# Side-chain replacements in a minibinder against a Rhodococcus recombinase domain-containing protein

The target was the recombinase domain-containing protein from Rhodococcus sp. KBW08.

Target sequence: MLCPRPVLCRILVLRNTGRTMQYICDELNDEGIRTPAGKAVWRRNTISRLLKTAAAGEIRKELRMPECISIFGGDVLQEGGERLAA

Starting minibinder sequence: SSEEEAEEMRRILLREMDKLNDWYTRQMLRLMDEAFNGPDKEAAFRRIQRVMAIYAMRRENIERLLIAVSQ

Predicted complex (target, then binder):
Amino acid sequence: MLCPRPVLCRILVLRNTGRTMQYICDELNDEGIRTPAGKAVWRRNTISRLLKTAAAGEIRKELRMPECISIFGGDVLQEGGERLAA
Amino acid sequence: SSEEEAEEMRRILLREMDKLNDWYTRQMLRLMDEAFNGPDKEAAFRRIQRVMAIYAMRRENIERLLIAVSQ
Repeated sequence: MLCPRPVLCRILVLRNTGRTMQYICDELNDEGIRTPAGKAVWRRNTISRLLKTAAAGEIRKELRMPECISIFGGDVLQEGGERLAA
Repeated sequence: SSEEEAEEMRRILLREMDKLNDWYTRQMLRLMDEAFNGPDKEAAFRRIQRVMAIYAMRRENIERLLIAVSQ
């Protein structure tokens, strides 16, 4: 199942800036962008699978994407998201 | 085209930077109020440190990507 390259690039960029997969889903859903299977709703599993594709790997190589700096597994903050955990 | 793709990625990244700056401003205003007026000032200061760390890391990620997409 093929994802259009512009959509895949967007997913990769957002993920590499530190956005959660759910945030990426919400943004794509709000814009009405359909999944590669033609569904109206993006789910985290769809994002996860796309990030593991050979096509995603080629884009990372072409851009020389830096390794995303991650804060911690336990506390994740986003604008408009959950409160900061202690 | 390659140019259109890079322009779109740059637009996404600049929007992410704006969102991050706005989030940081709102968090710092709230947490400074908690530090001055709240019941647990030490918790407020710990949260300030964490918000600053998140900001620095996300800002660095965005800036590094902006450089990468410009090449």

All structures and binding effects described here were computed, not measured.

## 1. K19N

Replacing K19 in the binder's first helix with asparagine reduced predicted binding relative to the starting design. The lysine had formed a salt bridge with target E27 and a hydrogen bond with target Y23, despite lying near the like-charged target R19. Asparagine is shorter and neutral, and probably could not maintain these links, although the new design could not be positioned reliably enough to confirm this.

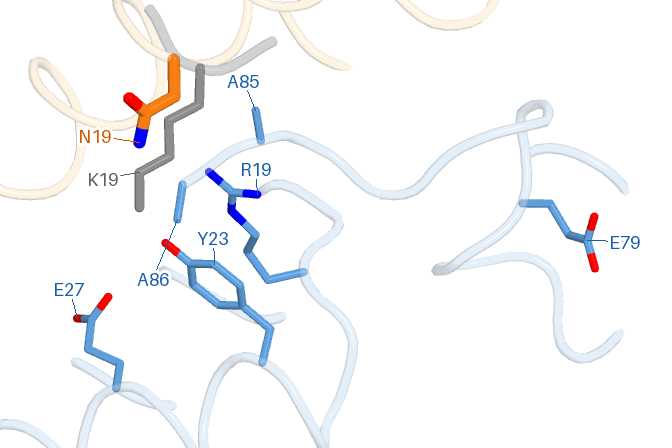
K19N is shown with target R19, Y23 and E27, with the old side chain in gray, the new one in orange and target residues in blue. The close-ups each come from a single predicted structure, whose polar contacts are dashed; only those that persist from model to model count as bonds in the text.

## 2. E60R

With E60R in the second helix, predicted affinity was much lower. The glutamate had rested against target I69, and the replacement both reversed its charge and lengthened the side chain. The binding arrangement of the new design was uncertain, so no particular contact could account for the loss. The starting design remained the running best.

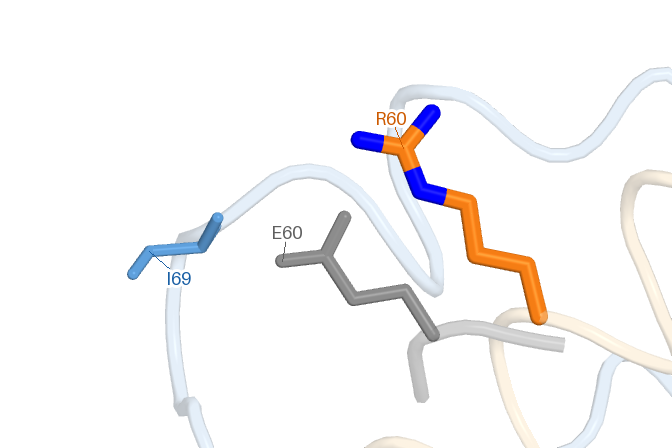
E60R is shown beside target I69.

## 3. S1M

The S1M replacement, at the binder's N-terminus, greatly improved predicted binding. Serine had made no persistent contact, whereas methionine packed against target L63 and formed a backbone hydrogen bond with target E62. The binder also shifted on the target. Its M9 moved off target L63 and onto C9, while its R50 and M57 lost their contacts with target F72 and I69, respectively.

A flexible, nonpolar side chain plausibly anchored the chain end on L63, though the shift may also have contributed. This design became the running best.

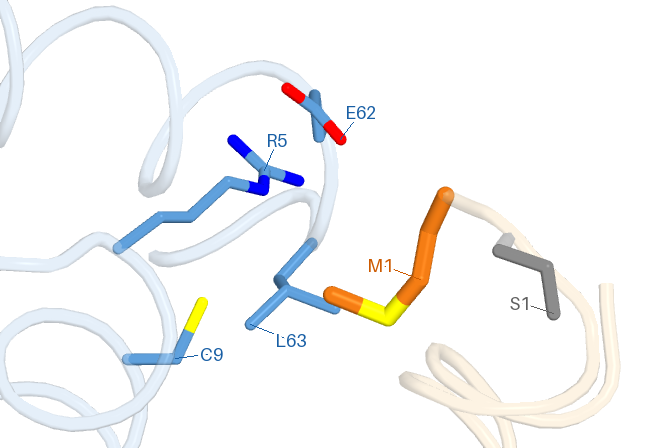
S1M is shown with target R5, C9, E62 and L63, with the old binder laid onto the new pose.

## 4. R50L

R50L, in the second helix, gave a much poorer predicted binder. The arginine had no stable contact with the target in the running best. Leucine packed against target V76, and binder R58 gained a contact with target A86. These additions did not explain the decline, but they showed that extra nonpolar contact need not make a better design.

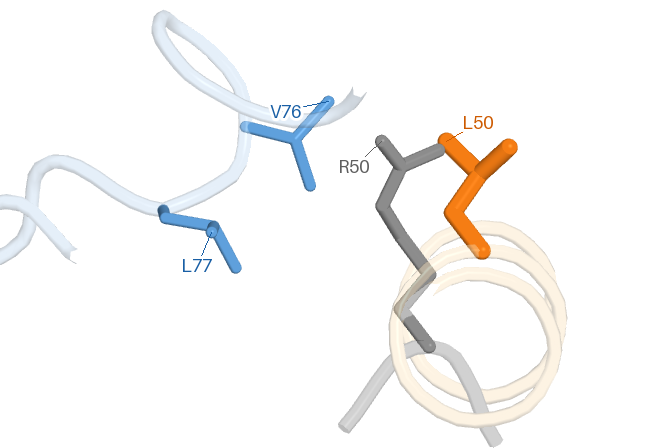
R50L is shown with target V76 and L77.

## 5. R58K

The design carrying R58K in the second helix was predicted to bind more weakly. The arginine had sat close to the positive charge of target R19. Lysine kept that charge and only grazed target T17, G18, F72, G74 and V76, while binder R64 gained a hydrogen bond to target N16. The lysine may have lacked a settled position, but the contacts gave no clear cause.

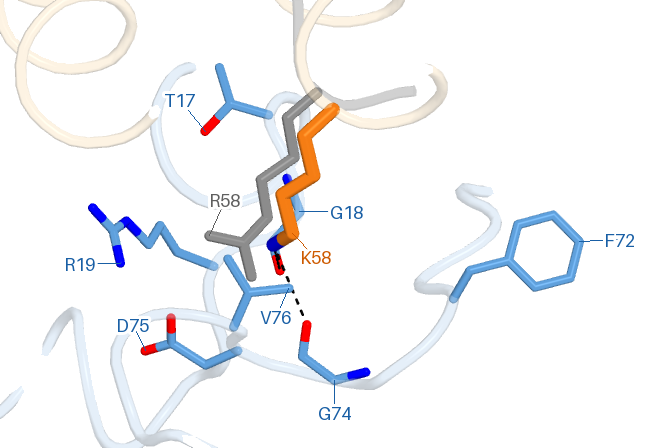
R58K is shown among target T17, G18, R19, F72 and V76.

## 6. M9I

Predicted affinity was higher after the M9I replacement in the first helix. Methionine had packed against target C9 and V13, and isoleucine kept both contacts while adding target L63. The branched, less flexible side chain appeared to suit this nonpolar patch better. The gain came even though binder M1 lost its backbone hydrogen bond to target E62, suggesting that this bond was dispensable. The design, now carrying S1M and M9I, became the running best.

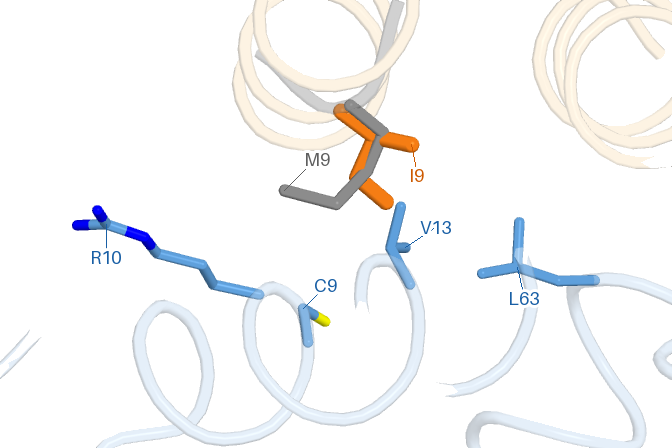
M9I is shown with target C9, R10, V13 and L63.

## 7. R11Q

R11Q left predicted binding essentially unchanged. Neither arginine nor glutamine at this first-helix position made a lasting contact with the target. The result was consistent with a site outside the interface, where one long polar side chain could stand in for another. The replacement was not carried forward.

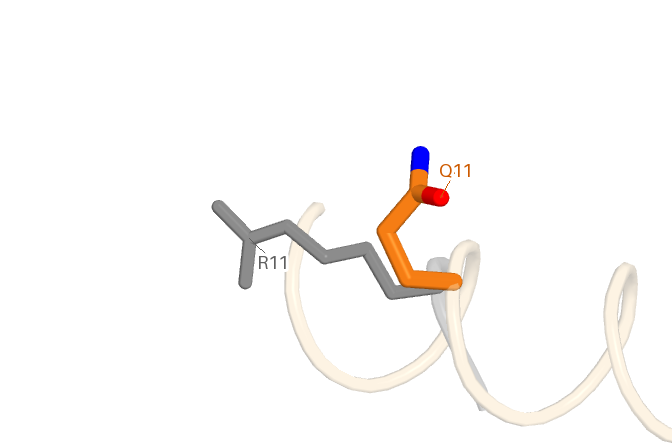
R11Q is shown alone, as no target residue was close enough to be drawn.

## 8. R58M

With R58M, predicted affinity stayed about the same. In the running best, the arginine had packed against target R19, despite their like charges, and hydrogen-bonded to the backbone of target T17. Methionine gave up the bond and the charge but still packed against R19 and also reached target L77. Binder E16 gained packing and a hydrogen bond with target Y23, binder I54 touched target V76, and binder K19 was no longer near target R19.

Gains and losses apparently balanced. Together with R58K, this suggested that firm packing mattered more here than positive charge. The running best retained R58.

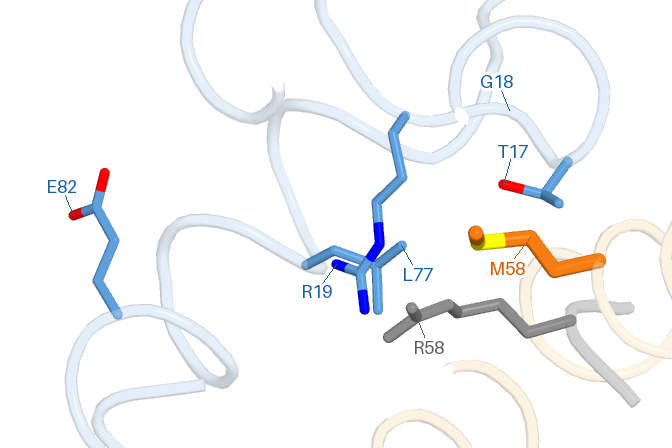
R58M is shown with target T17, G18, R19 and L77.

## 9. I12E

The modelled interface deteriorated sharply with I12E in the first helix. Isoleucine had packed against both R10 and L14 of the target. Glutamate still touched R10 and formed a salt bridge with it, but lost L14. Binder K19 also moved away from the charge of target R19. Neither electrostatic change compensated, which suggested that this position needed to cover a nonpolar surface more than it needed to pair with a charge.

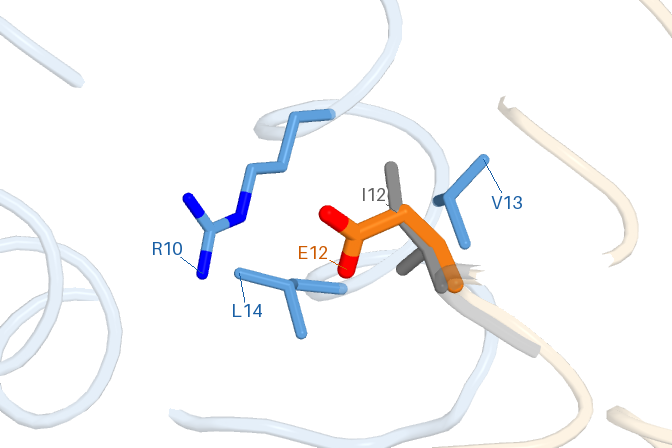
I12E is shown with target R10, V13 and L14.

## 10. E16N

E16N, one turn further along the first helix, strongly reduced predicted binding. The glutamate had packed against target L14 and formed a salt bridge with target R19, although it lay near the like-charged target E27. Asparagine offered only a hydrogen bond to R19, and the binder shifted on the target. Because charge and length changed together, this design alone could not show which mattered more.

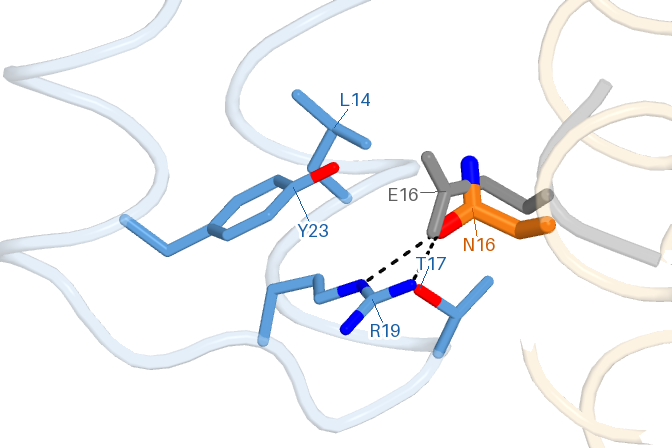
E16N is shown with target L14, T17, R19 and Y23.

## 11. M1W

Predicted affinity fell steeply when the N-terminal M1 was replaced with tryptophan. Both side chains packed against target E62 and L63, but in the new design binder I9 lost its contacts with target V13 and L63. The large, rigid ring probably kept the first helix from seating closely, so preserving the local contacts came at a cost to a neighboring part of the interface.

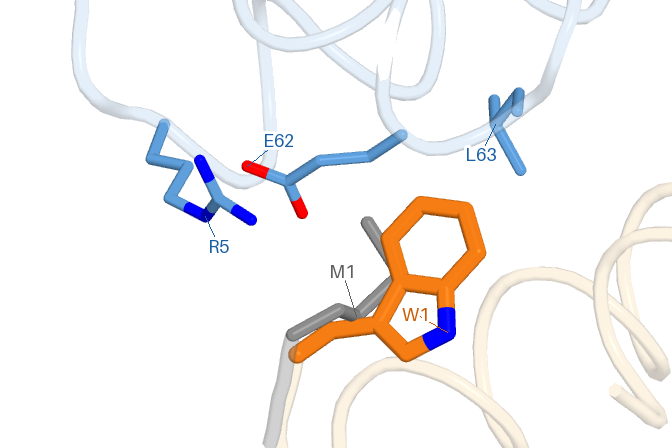
M1W is shown with target R5, E62 and L63.

## 12. E5Y

The E5Y design, altered near the start of the first helix, was predicted to bind much more weakly. The glutamate had both packed against target R5 and formed a salt bridge with it. Tyrosine preserved the packing but not the charge pair, and binder A68 lost contact with target L63. An aromatic ring can lie favorably against arginine, but here it seemed a poor substitute for a carboxylate.

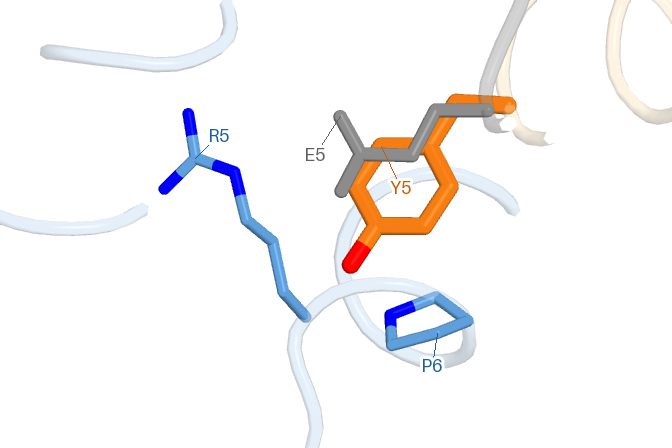
E5Y is shown with target R5 and P6.

## 13. E5N

A large drop in predicted affinity followed the E5N replacement. The shorter, neutral asparagine lost both the salt bridge and the packing with target R5, and only brushed target P6. In the second helix, binder I54 also lost contact with target L77. Polarity alone was apparently insufficient without the charge and reach of glutamate.

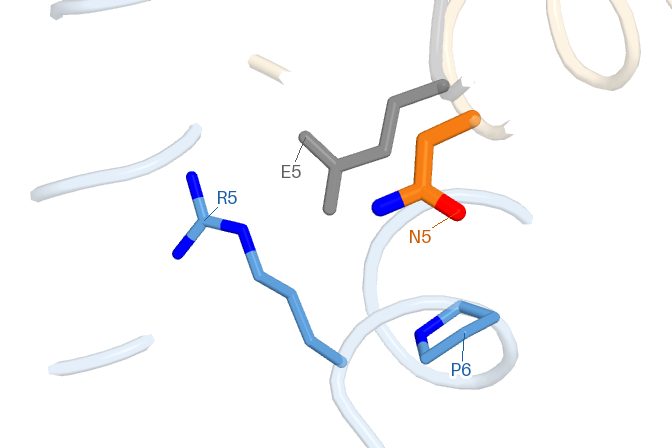
E5N is shown with target R5 and P6.

## 14. I12V

I12V produced a far poorer predicted binder. Valine, one methylene group smaller than isoleucine, kept the contact with target L14 but no longer reached target R10. This complemented I12E, which had kept R10 and lost L14. The two results suggested that position 12 had to span both target residues, and that even a conservative trim left it too short.

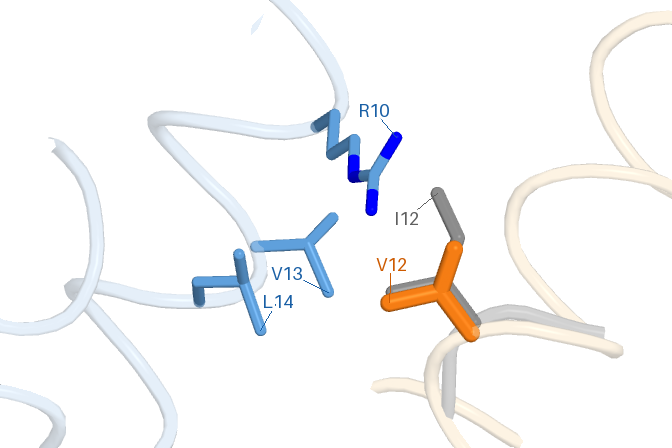
I12V is shown with target R10, V13 and L14.

## 15. E5A

With alanine in place of E5, the modelled interface deteriorated markedly. The methyl side chain made no sustained contact with the target, removing both the packing and the salt bridge with target R5. Binder I54 again lost target L77. Alanine generally favors helices, so the missing interaction was a likelier cause than a weakened helix. Aromatic, polar and small replacements had all lost the same charge pair.

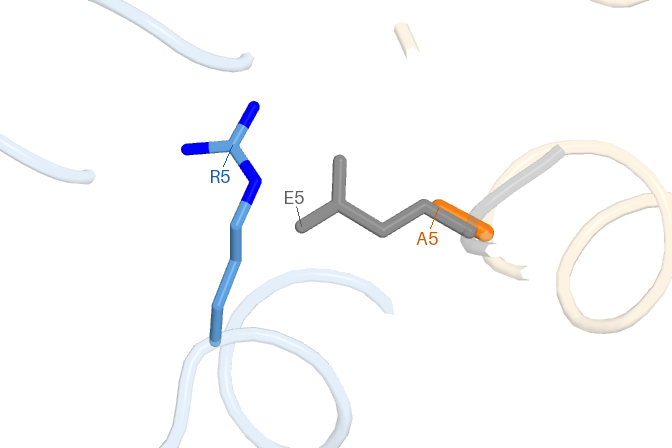
E5A is shown beside target R5.

## 16. E16Q

Predicted binding was greatly reduced by E16Q. Glutamine, nearly identical to glutamate in size, kept the packing against target L14 but exchanged the salt bridge with target R19 for a hydrogen bond. Binder K19 no longer lay near target R19 and lost its links to target Y23 and E27. New packing and a backbone hydrogen bond between binder R58 and target G18 did not offset these losses.

Taken with E16N, this pointed to the negative charge as the key property, perhaps both for pairing with target R19 and for holding binder K19 in place.

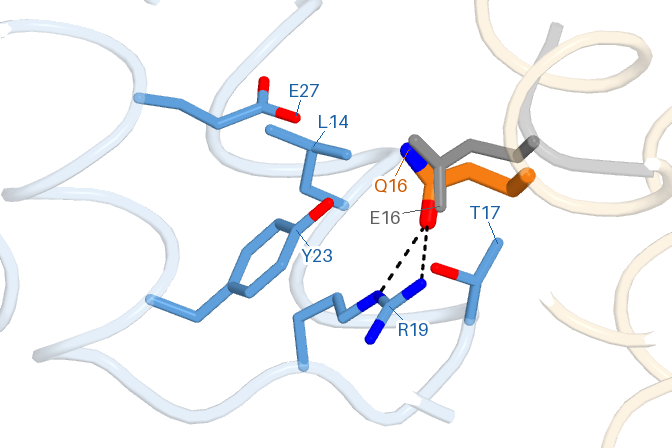
E16Q is shown with target L14, T17, R19, Y23 and E27.

## The best design

The best design overall was design 6, which carried S1M and M9I. It was predicted to bind much more tightly than the starting design, and its interface was modelled with confidence.

Final sequence: MSEEEAEEIRRILLREMDKLNDWYTRQMLRLMDEAFNGPDKEAAFRRIQRVMAIYAMRRENIERLLIAVSQ

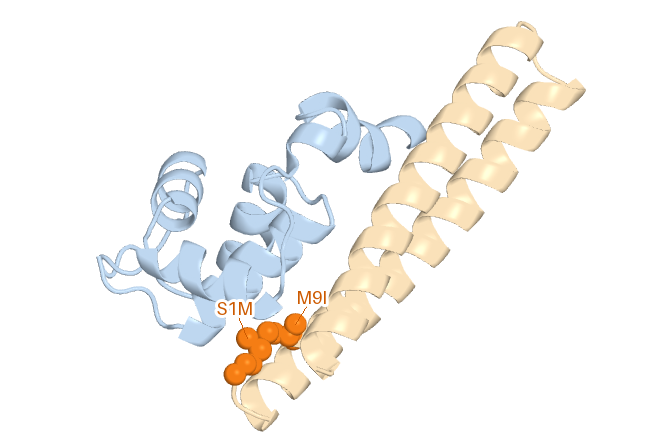
The whole final complex is shown with the target in pale blue, the binder in pale orange and the side chains that differ from the start as orange spheres.

## What the predictions favored at this target

The predictions favored a first helix that combined closely fitted nonpolar side chains with specific charge pairs. Methionine at binder position 1 and isoleucine at position 9 covered the target patch of C9, V13 and L63, while isoleucine at position 12 spanned target R10 and L14. Glutamates were preferred at positions 5 and 16, opposite target R5 and R19. Lysine at position 19 engaged target Y23 and E27, though the structural evidence from its replacement was less certain.

The binder's second helix supplied further packing, with V51, I54, M57, I62 and L65 against target L84, L77, F72, T17 and M65, respectively, but these positions were not varied. Position 58 accepted arginine or methionine, both of which packed against target R19, and position 11 tolerated glutamine away from the interface.

The predictions argued against neutralizing E5 or E16, shortening or charging I12, and placing a bulky ring at position 1. K19N, R50L, R58K and E60R were also disfavored, for less clear reasons. A new salt bridge or nonpolar contact was not enough in itself, and the favored replacements were those that added nonpolar packing around target L63 while leaving the charge pairs intact.